Interviewer: The target is a transglutaminase-like superfamily protein from Desulfovibrionaceae.

Its sequence is: MFDRKPTSFESCLEAASENTRVEVVHGWIWKEEQWEAHAWCEFDDRVIDLTESRHSMPKFDFYVKFKVDPKRCKRYTRLHFFELVGDEGHFGPFDKEFFFAASSATDPLERLQ

The starting minibinder, our first parent, is: SMYAAQRNQKRLFSDELARQEARHAAKAEEVARGKRRGEDVEEDIEELEEWKELKPLMEKIISKAEAWMRRNPPSPEEAVEEERRERRRR

Predicted starting complex, target first:
Amino acid sequence: MFDRKPTSFESCLEAASENTRVEVVHGWIWKEEQWEAHAWCEFDDRVIDLTESRHSMPKFDFYVKFKVDPKRCKRYTRLHFFELVGDEGHFGPFDKEFFFAASSATDPLERLQ
Amino acid sequence: SMYAAQRNQKRLFSDELARQEARHAAKAEEVARGKRRGEDVEEDIEELEEWKELKPLMEKIISKAEAWMRRNPPSPEEAVEEERRERRRR
Repeated sequence: MFDRKPTSFESCLEAASENTRVEVVHGWIWKEEQWEAHAWCEFDDRVIDLTESRHSMPKFDFYVKFKVDPKRCKRYTRLHFFELVGDEGHFGPFDKEFFFAASSATDPLERLQ
Repeated sequence: SMYAAQRNQKRLFSDELARQEARHAAKAEEVARGKRRGEDVEEDIEELEEWKELKPLMEKIISKAEAWMRRNPPSPEEAVEEERRERRRR
């Protein structure tokens, strides 16, 4: 149990534990007029993001709503996610060179131009 | 702190392991009933098999956190801070 509201990265623990065959996805979403590092699970054409809803939603709708760029996403199988959590001691992101390698190493807002 | 992060990891995965064990025990009973009734239980069997793969990873995560905490006990200052955090969770 968390002392505070879990981050989206932390929320993938429950989502990936309860849902077989999901992939865990780490990426960037456009929310509240800024890019936010974010994590969610995907199963077929559905997204499970427990920070937004207890219900899945269509992947297309999620990607349009949050302006998700698949080229900026890193995907992990369910088991690989848990292996990395164990090895790293945190919930992600795990490949920081990739994840922060946008046109500006530290500023994802440049991608909106 | 690193100690707090390991304690959090242990707690989160211990809670999740207990919850998933109960869920999968219930699912195993449902599968047994479904087989007796001739129902399609293949998806549930696949989930039970995948849990067999995931459970040891959760146990390993818990064990690694426990071992690290034994090797790295908190300083007096960290122990006070950890005690204060534990009280706020309640």

Designer: All structures and binding outcomes here are predictions, with no experimental measurements behind them.

Interviewer: What happens on mutating the binder's leucine 12 to threonine?

Designer: The mutation is predicted to be neutral, so the parent stays. Leu12, in helix 1, rests against target Met1, Phe2 and Phe91. The smaller threonine reaches only Phe2, suggesting the other contacts are dispensable.

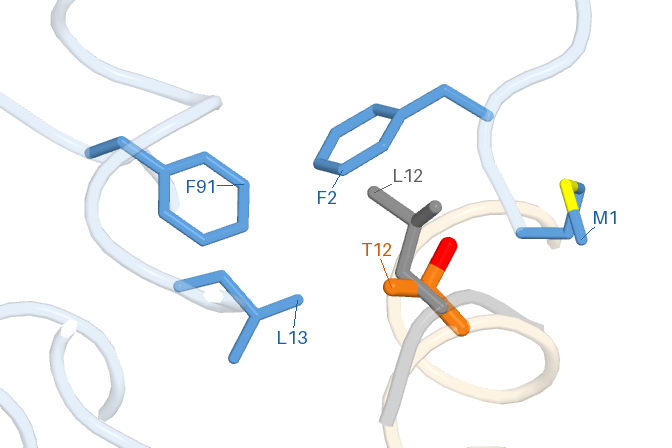
Leucine 12 to threonine, old side chain gray and new orange, with target Met1, Phe2 and Phe91 in blue. Throughout, dashed lines are the polar contacts of just the one model drawn; only those that persist from model to model count as bonds in the text.

Interviewer: And arginine 7 to tyrosine with leucine 12 to valine?

Designer: Predicted affinity rises, and this variant becomes the parent. Position 7 makes no lasting contact either way, and Val12 keeps only target Phe2. Elsewhere, binder Gln9 gains a hydrogen bond to the target's Gly89 backbone, and binder Arg85 a salt bridge to target Asp3. The benefit may be indirect, and neither mutation can be credited alone.

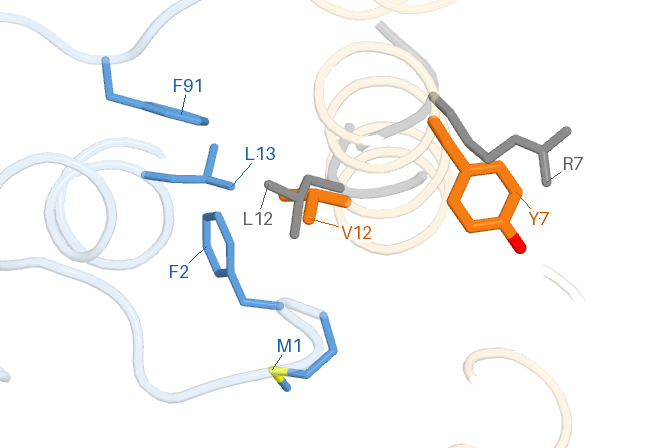
Arginine 7 to tyrosine and leucine 12 to valine, with target Met1, Phe2 and Phe91.

Interviewer: What about glutamate 16 to glutamine?

Designer: It is predicted to be beneficial and carries forward. This helix 1 residue loses its hydrogen bond to target Ser17 but still lies against it. Removing a negative charge near target Glu14 and Glu18 plausibly eases repulsion.

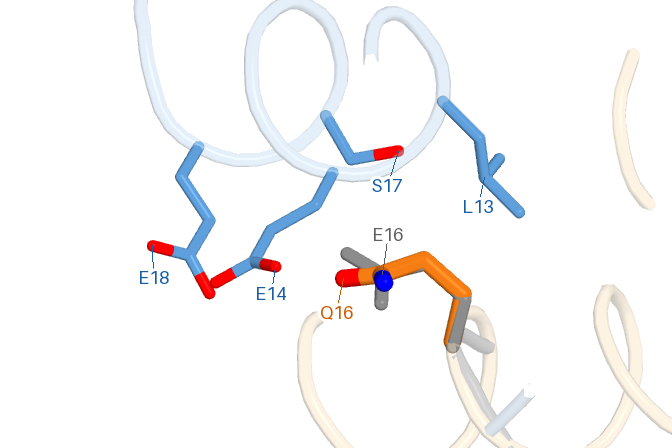
Glutamate 16 to glutamine, with target Glu14, Ser17 and Glu18.

Interviewer: In helix 3, arginine 85 to phenylalanine?

Designer: Predicted affinity falls, so the parent stands. Arginine only grazes target Asp3, whereas the ring meets Asp3 and Phe2, and binder Tyr3, Ala4 and Tyr7 also gather around that Phe2. However, binder Arg11 loses its polar links to target Met1 and Asp3, which may outweigh the new packing.

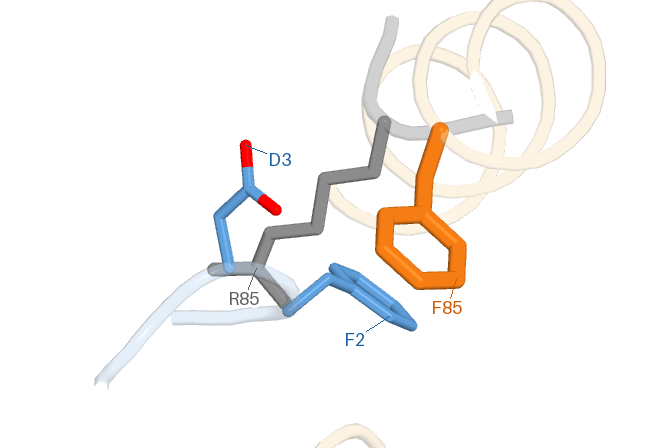
Arginine 85 to phenylalanine, with target Phe2 and Asp3 and the parent overlaid on the variant's pose.

Interviewer: Asparagine 8 to tyrosine, plus arginine 23 to tyrosine?

Designer: This helix 1 pair is predicted to be strongly deleterious. Position 8 goes from brushing target Phe2 and Asp3 to leaning on Glu10. Binder Arg23 hydrogen-bonds to the target's Glu18 backbone, while Tyr23 finds no stable partner. Losing that bond and a positive charge beside an acidic surface could be costly, though either mutation may contribute.

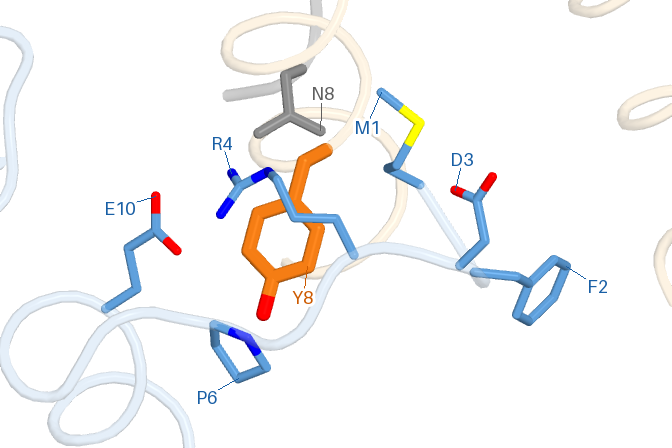
Asparagine 8 to tyrosine, with target Phe2, Asp3 and Glu10.

Interviewer: How does glutamine 9 to arginine fare with valine 12 to leucine?

Designer: Predicted affinity falls. Position 9 stays against target Gly89, while position 12 keeps target Leu13 but gives up Met1 and Phe2. Binder Arg11 also lets go of target Met1 and Asp3, so a looser hold on the target's N-terminus may be responsible.

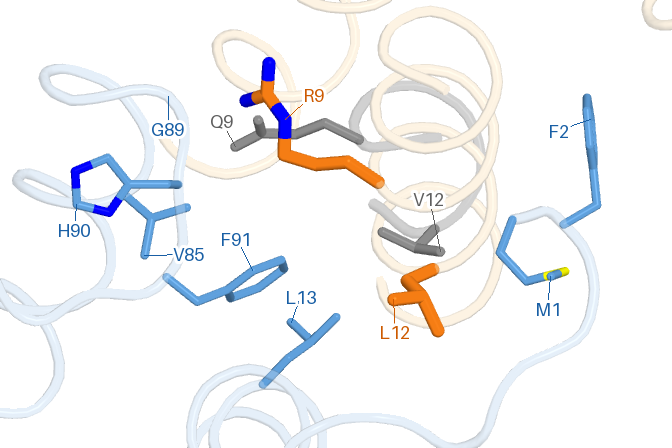
Glutamine 9 to arginine and valine 12 to leucine, with target Met1, Phe2, Leu13 and Gly89.

Interviewer: And phenylalanine 13 to valine with arginine 85 to phenylalanine?

Designer: Together they are predicted to be beneficial, giving a new parent. Binder Phe13 touches target Leu13, Phe82, Val85 and Phe91, of which valine keeps only Leu13. Binder Phe85 settles on target Phe2, joined by binder Tyr3 and Ala4. Since Phe85 alone is unfavorable in the same parent, Val13 makes the difference here. Perhaps its smaller size lets the binder seat more comfortably.

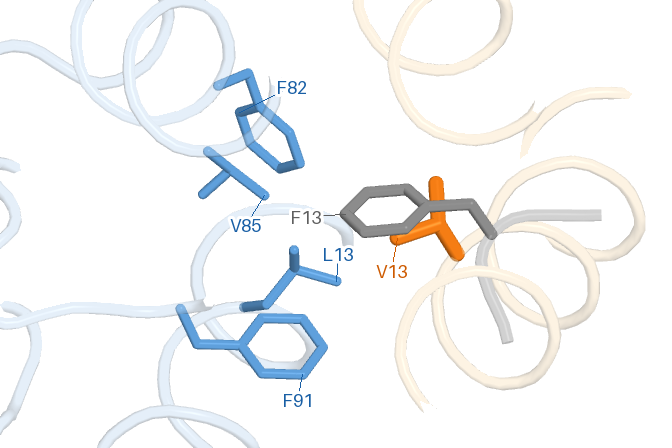
Phenylalanine 13 to valine, with target Leu13, Phe82, Val85 and Phe91.

Interviewer: In helix 2, methionine 58 to tyrosine and lysine 60 to histidine?

Designer: The variant is predicted to be deleterious. Like methionine, Tyr58 contacts target Phe82, and it trades packing against target Ser17 for a hydrogen bond. His60 touches target Gly86 but lacks lysine's salt bridge to target Asp87. The lost charge pair or the bulkier ring could explain the drop.

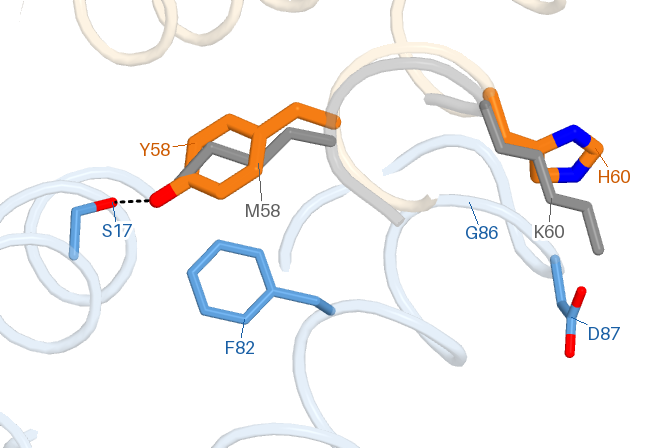
Methionine 58 to tyrosine and lysine 60 to histidine, with target Ser17, Phe82, Gly86 and Asp87.

Interviewer: What does glutamate 50 to phenylalanine do?

Designer: Predicted affinity falls sharply. From helix 2, Glu50 hydrogen-bonds to target Thr20 and pairs with target Arg78. The ring lies against target Arg78 and Leu79 but can replace neither polar interaction, which probably explains the loss.

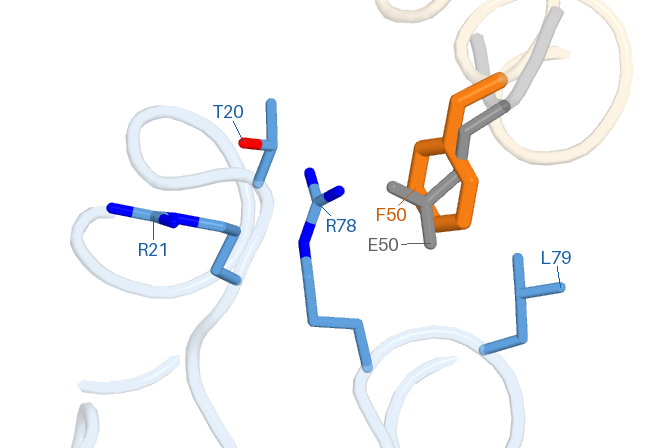
Glutamate 50 to phenylalanine, with target Thr20, Arg78 and Leu79.

Interviewer: Further along that helix, isoleucine 61 to serine?

Designer: Predicted affinity hardly moves, and the parent stays. Isoleucine covers target Phe82 and Val85, while serine scarcely reaches Val85 and Gly86. That hydrophobic contact appears to contribute little.

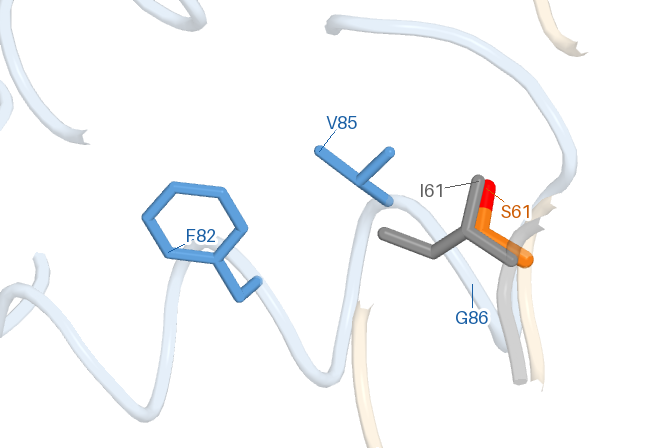
Isoleucine 61 to serine, with target Phe82, Val85 and Gly86.

Interviewer: Valine 12 to tryptophan, together with methionine 58 to valine?

Designer: They are predicted to be strongly deleterious. In this parent, Val12 sits against target Glu10 and Phe91; tryptophan instead spans Pro6, Glu10 and Glu14. Binder position 58 keeps target Phe82 but loses Ser17, and binder Gln6 and Gln9 both leave target Gly89. The large indole may displace helix 1, although Val58 could share the blame.

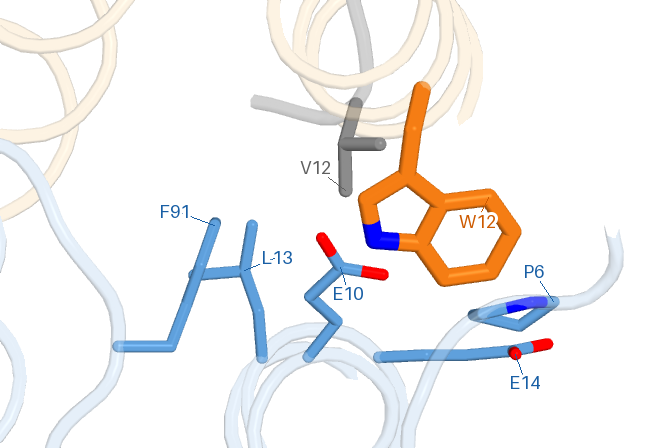
Valine 12 to tryptophan, with target Pro6, Glu10, Glu14 and Phe91.

Interviewer: How about asparagine 8 to isoleucine and glutamate 53 to leucine?

Designer: The pair is predicted to be neutral and is not kept. Asn8 only skims the target, whereas Ile8 reaches target Arg4. Position 53, in helix 2, rests on target Leu79 either way, so its charge seems unimportant.

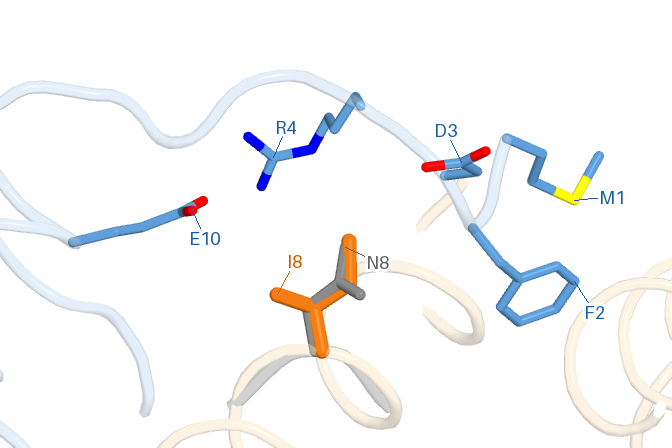
Asparagine 8 to isoleucine, with target Phe2, Asp3 and Arg4.

Interviewer: Glutamine 9 to leucine with glutamine 20 to histidine?

Designer: Predicted affinity holds level. Leu9 retains target Gly89 and Phe91 but loses glutamine's hydrogen bond to the target's Val85 backbone. Position 20, also in helix 1, goes from touching target Ser17 to hydrogen-bonding with it. Gains and losses may cancel, and the parent remains.

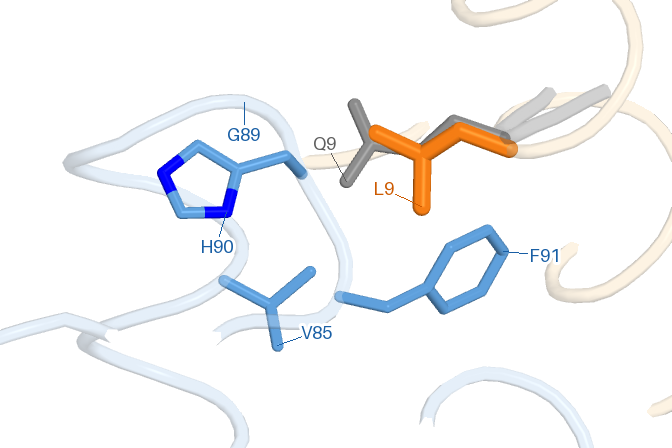
Glutamine 9 to leucine, with target Val85, Gly89 and Phe91.

Interviewer: And asparagine 8 to aspartate with glutamate 46 to methionine?

Designer: This variant is predicted to be neutral, leaving the parent in place. Asp8 gains a salt bridge to target Arg4 but approaches target Glu10, so repulsion may offset attraction. In helix 2, Met46 gives up only a marginal contact with target Arg21.

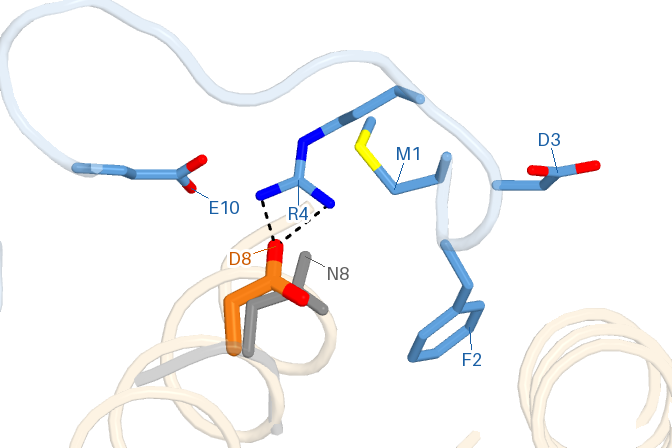
Asparagine 8 to aspartate, with target Arg4 and Glu10.

Interviewer: What comes of phenylalanine 85 to methionine?

Designer: Predicted affinity is essentially unchanged, and Phe85 stays. Both side chains lie against target Phe2, suggesting that a flexible hydrophobic group can stand in for the ring.

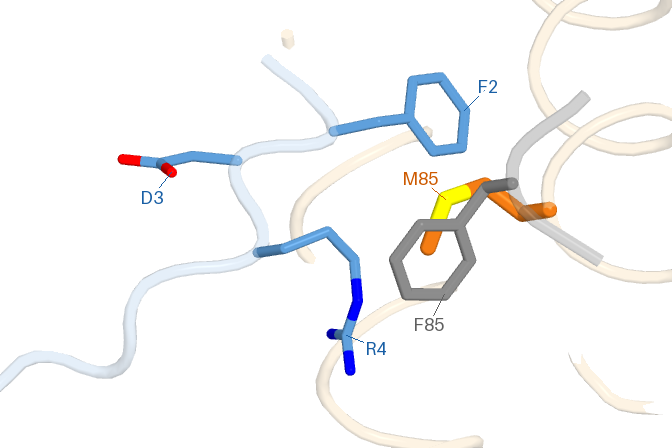
Phenylalanine 85 to methionine, with target Phe2, Asp3 and Arg4.

Interviewer: Glutamate 46 to glycine, plus lysine 64 to valine?

Designer: These are predicted to be neutral and are not carried forward. Gly46 loses the faint contact with target Arg21. Lys64 hydrogen-bonds to the target's Gly86 backbone, which valine merely brushes. Both ends of helix 2's contact strip seem tolerant.

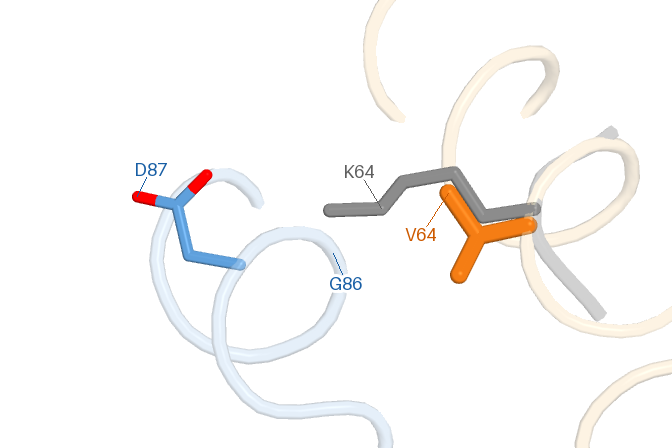
Lysine 64 to valine, with target Gly86 and Asp87.

Interviewer: What about valine 12 to leucine with arginine 23 to lysine?

Designer: Predicted affinity stays about the same, so the parent stands. Leucine touches target Glu10 and Phe91 just as valine does. Lys23 preserves the hydrogen bond to the target's Glu18 backbone and adds a salt bridge to that residue, without an evident net benefit.

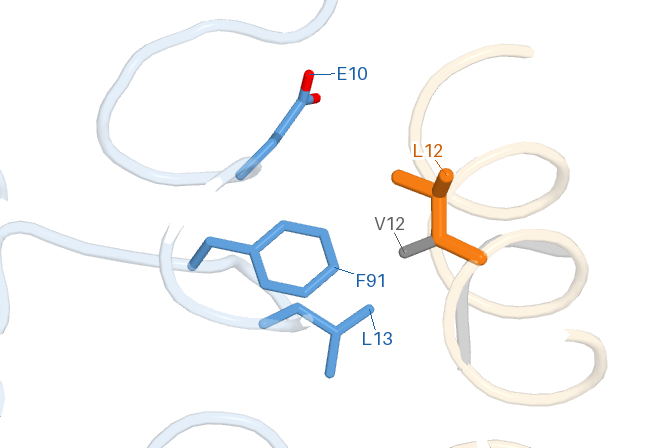
Valine 12 to leucine, with target Glu10, Leu13 and Phe91.

Interviewer: Which design ranks best overall?

Designer: The one carrying arginine 7 to tyrosine, leucine 12 to valine, phenylalanine 13 to valine, glutamate 16 to glutamine and arginine 85 to phenylalanine. Its predicted affinity is far above the starting design's, and its interface is modelled with confidence.

Its sequence is: SMYAAQYNQKRVVSDQLARQEARHAAKAEEVARGKRRGEDVEEDIEELEEWKELKPLMEKIISKAEAWMRRNPPSPEEAVEEERFERRRR

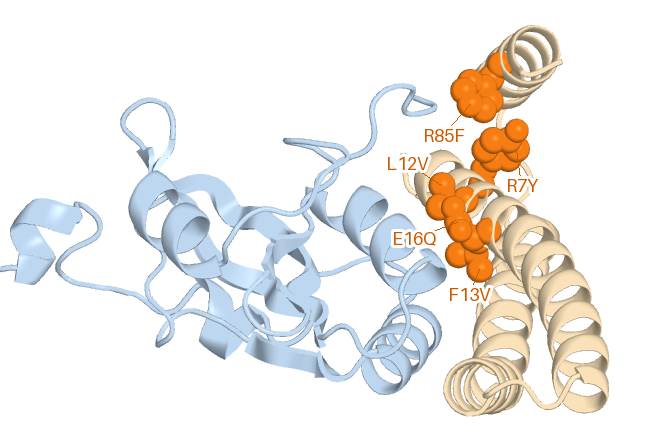
The whole complex, target pale blue and binder pale orange, with side chains that differ from the start as orange spheres.

Interviewer: So what does this target want from a binder?

Designer: The predictions favor matching its charges. The clearest evidence supports glutamate at binder position 50, facing target Thr20 and Arg78, and uncharged glutamine at 16, near target Glu14 and Glu18. Paired mutations suggest, less firmly, arginine or lysine at 23 for target Glu18, and lysine at 60 for target Asp87.

For packing, they favor valine at binder position 13 combined with phenylalanine or methionine at 85. In the best design, binder Tyr3, Ala4, Tyr7 and Phe85 surround target Phe2, while binder Leu54, Leu57 and Met58 cover the patch around target Leu79 and Phe82, though those two binder leucines are never varied. Position 12 suits valine, with leucine tolerated in some combinations, and positions 46, 53, 61 and 64 appear forgiving.

The predictions argue against phenylalanine at binder position 50, a negative charge at 16, and adding Phe85 while Phe13 remains. Tryptophan at 12 and tyrosine at 23 also look risky, although each appears only alongside another mutation.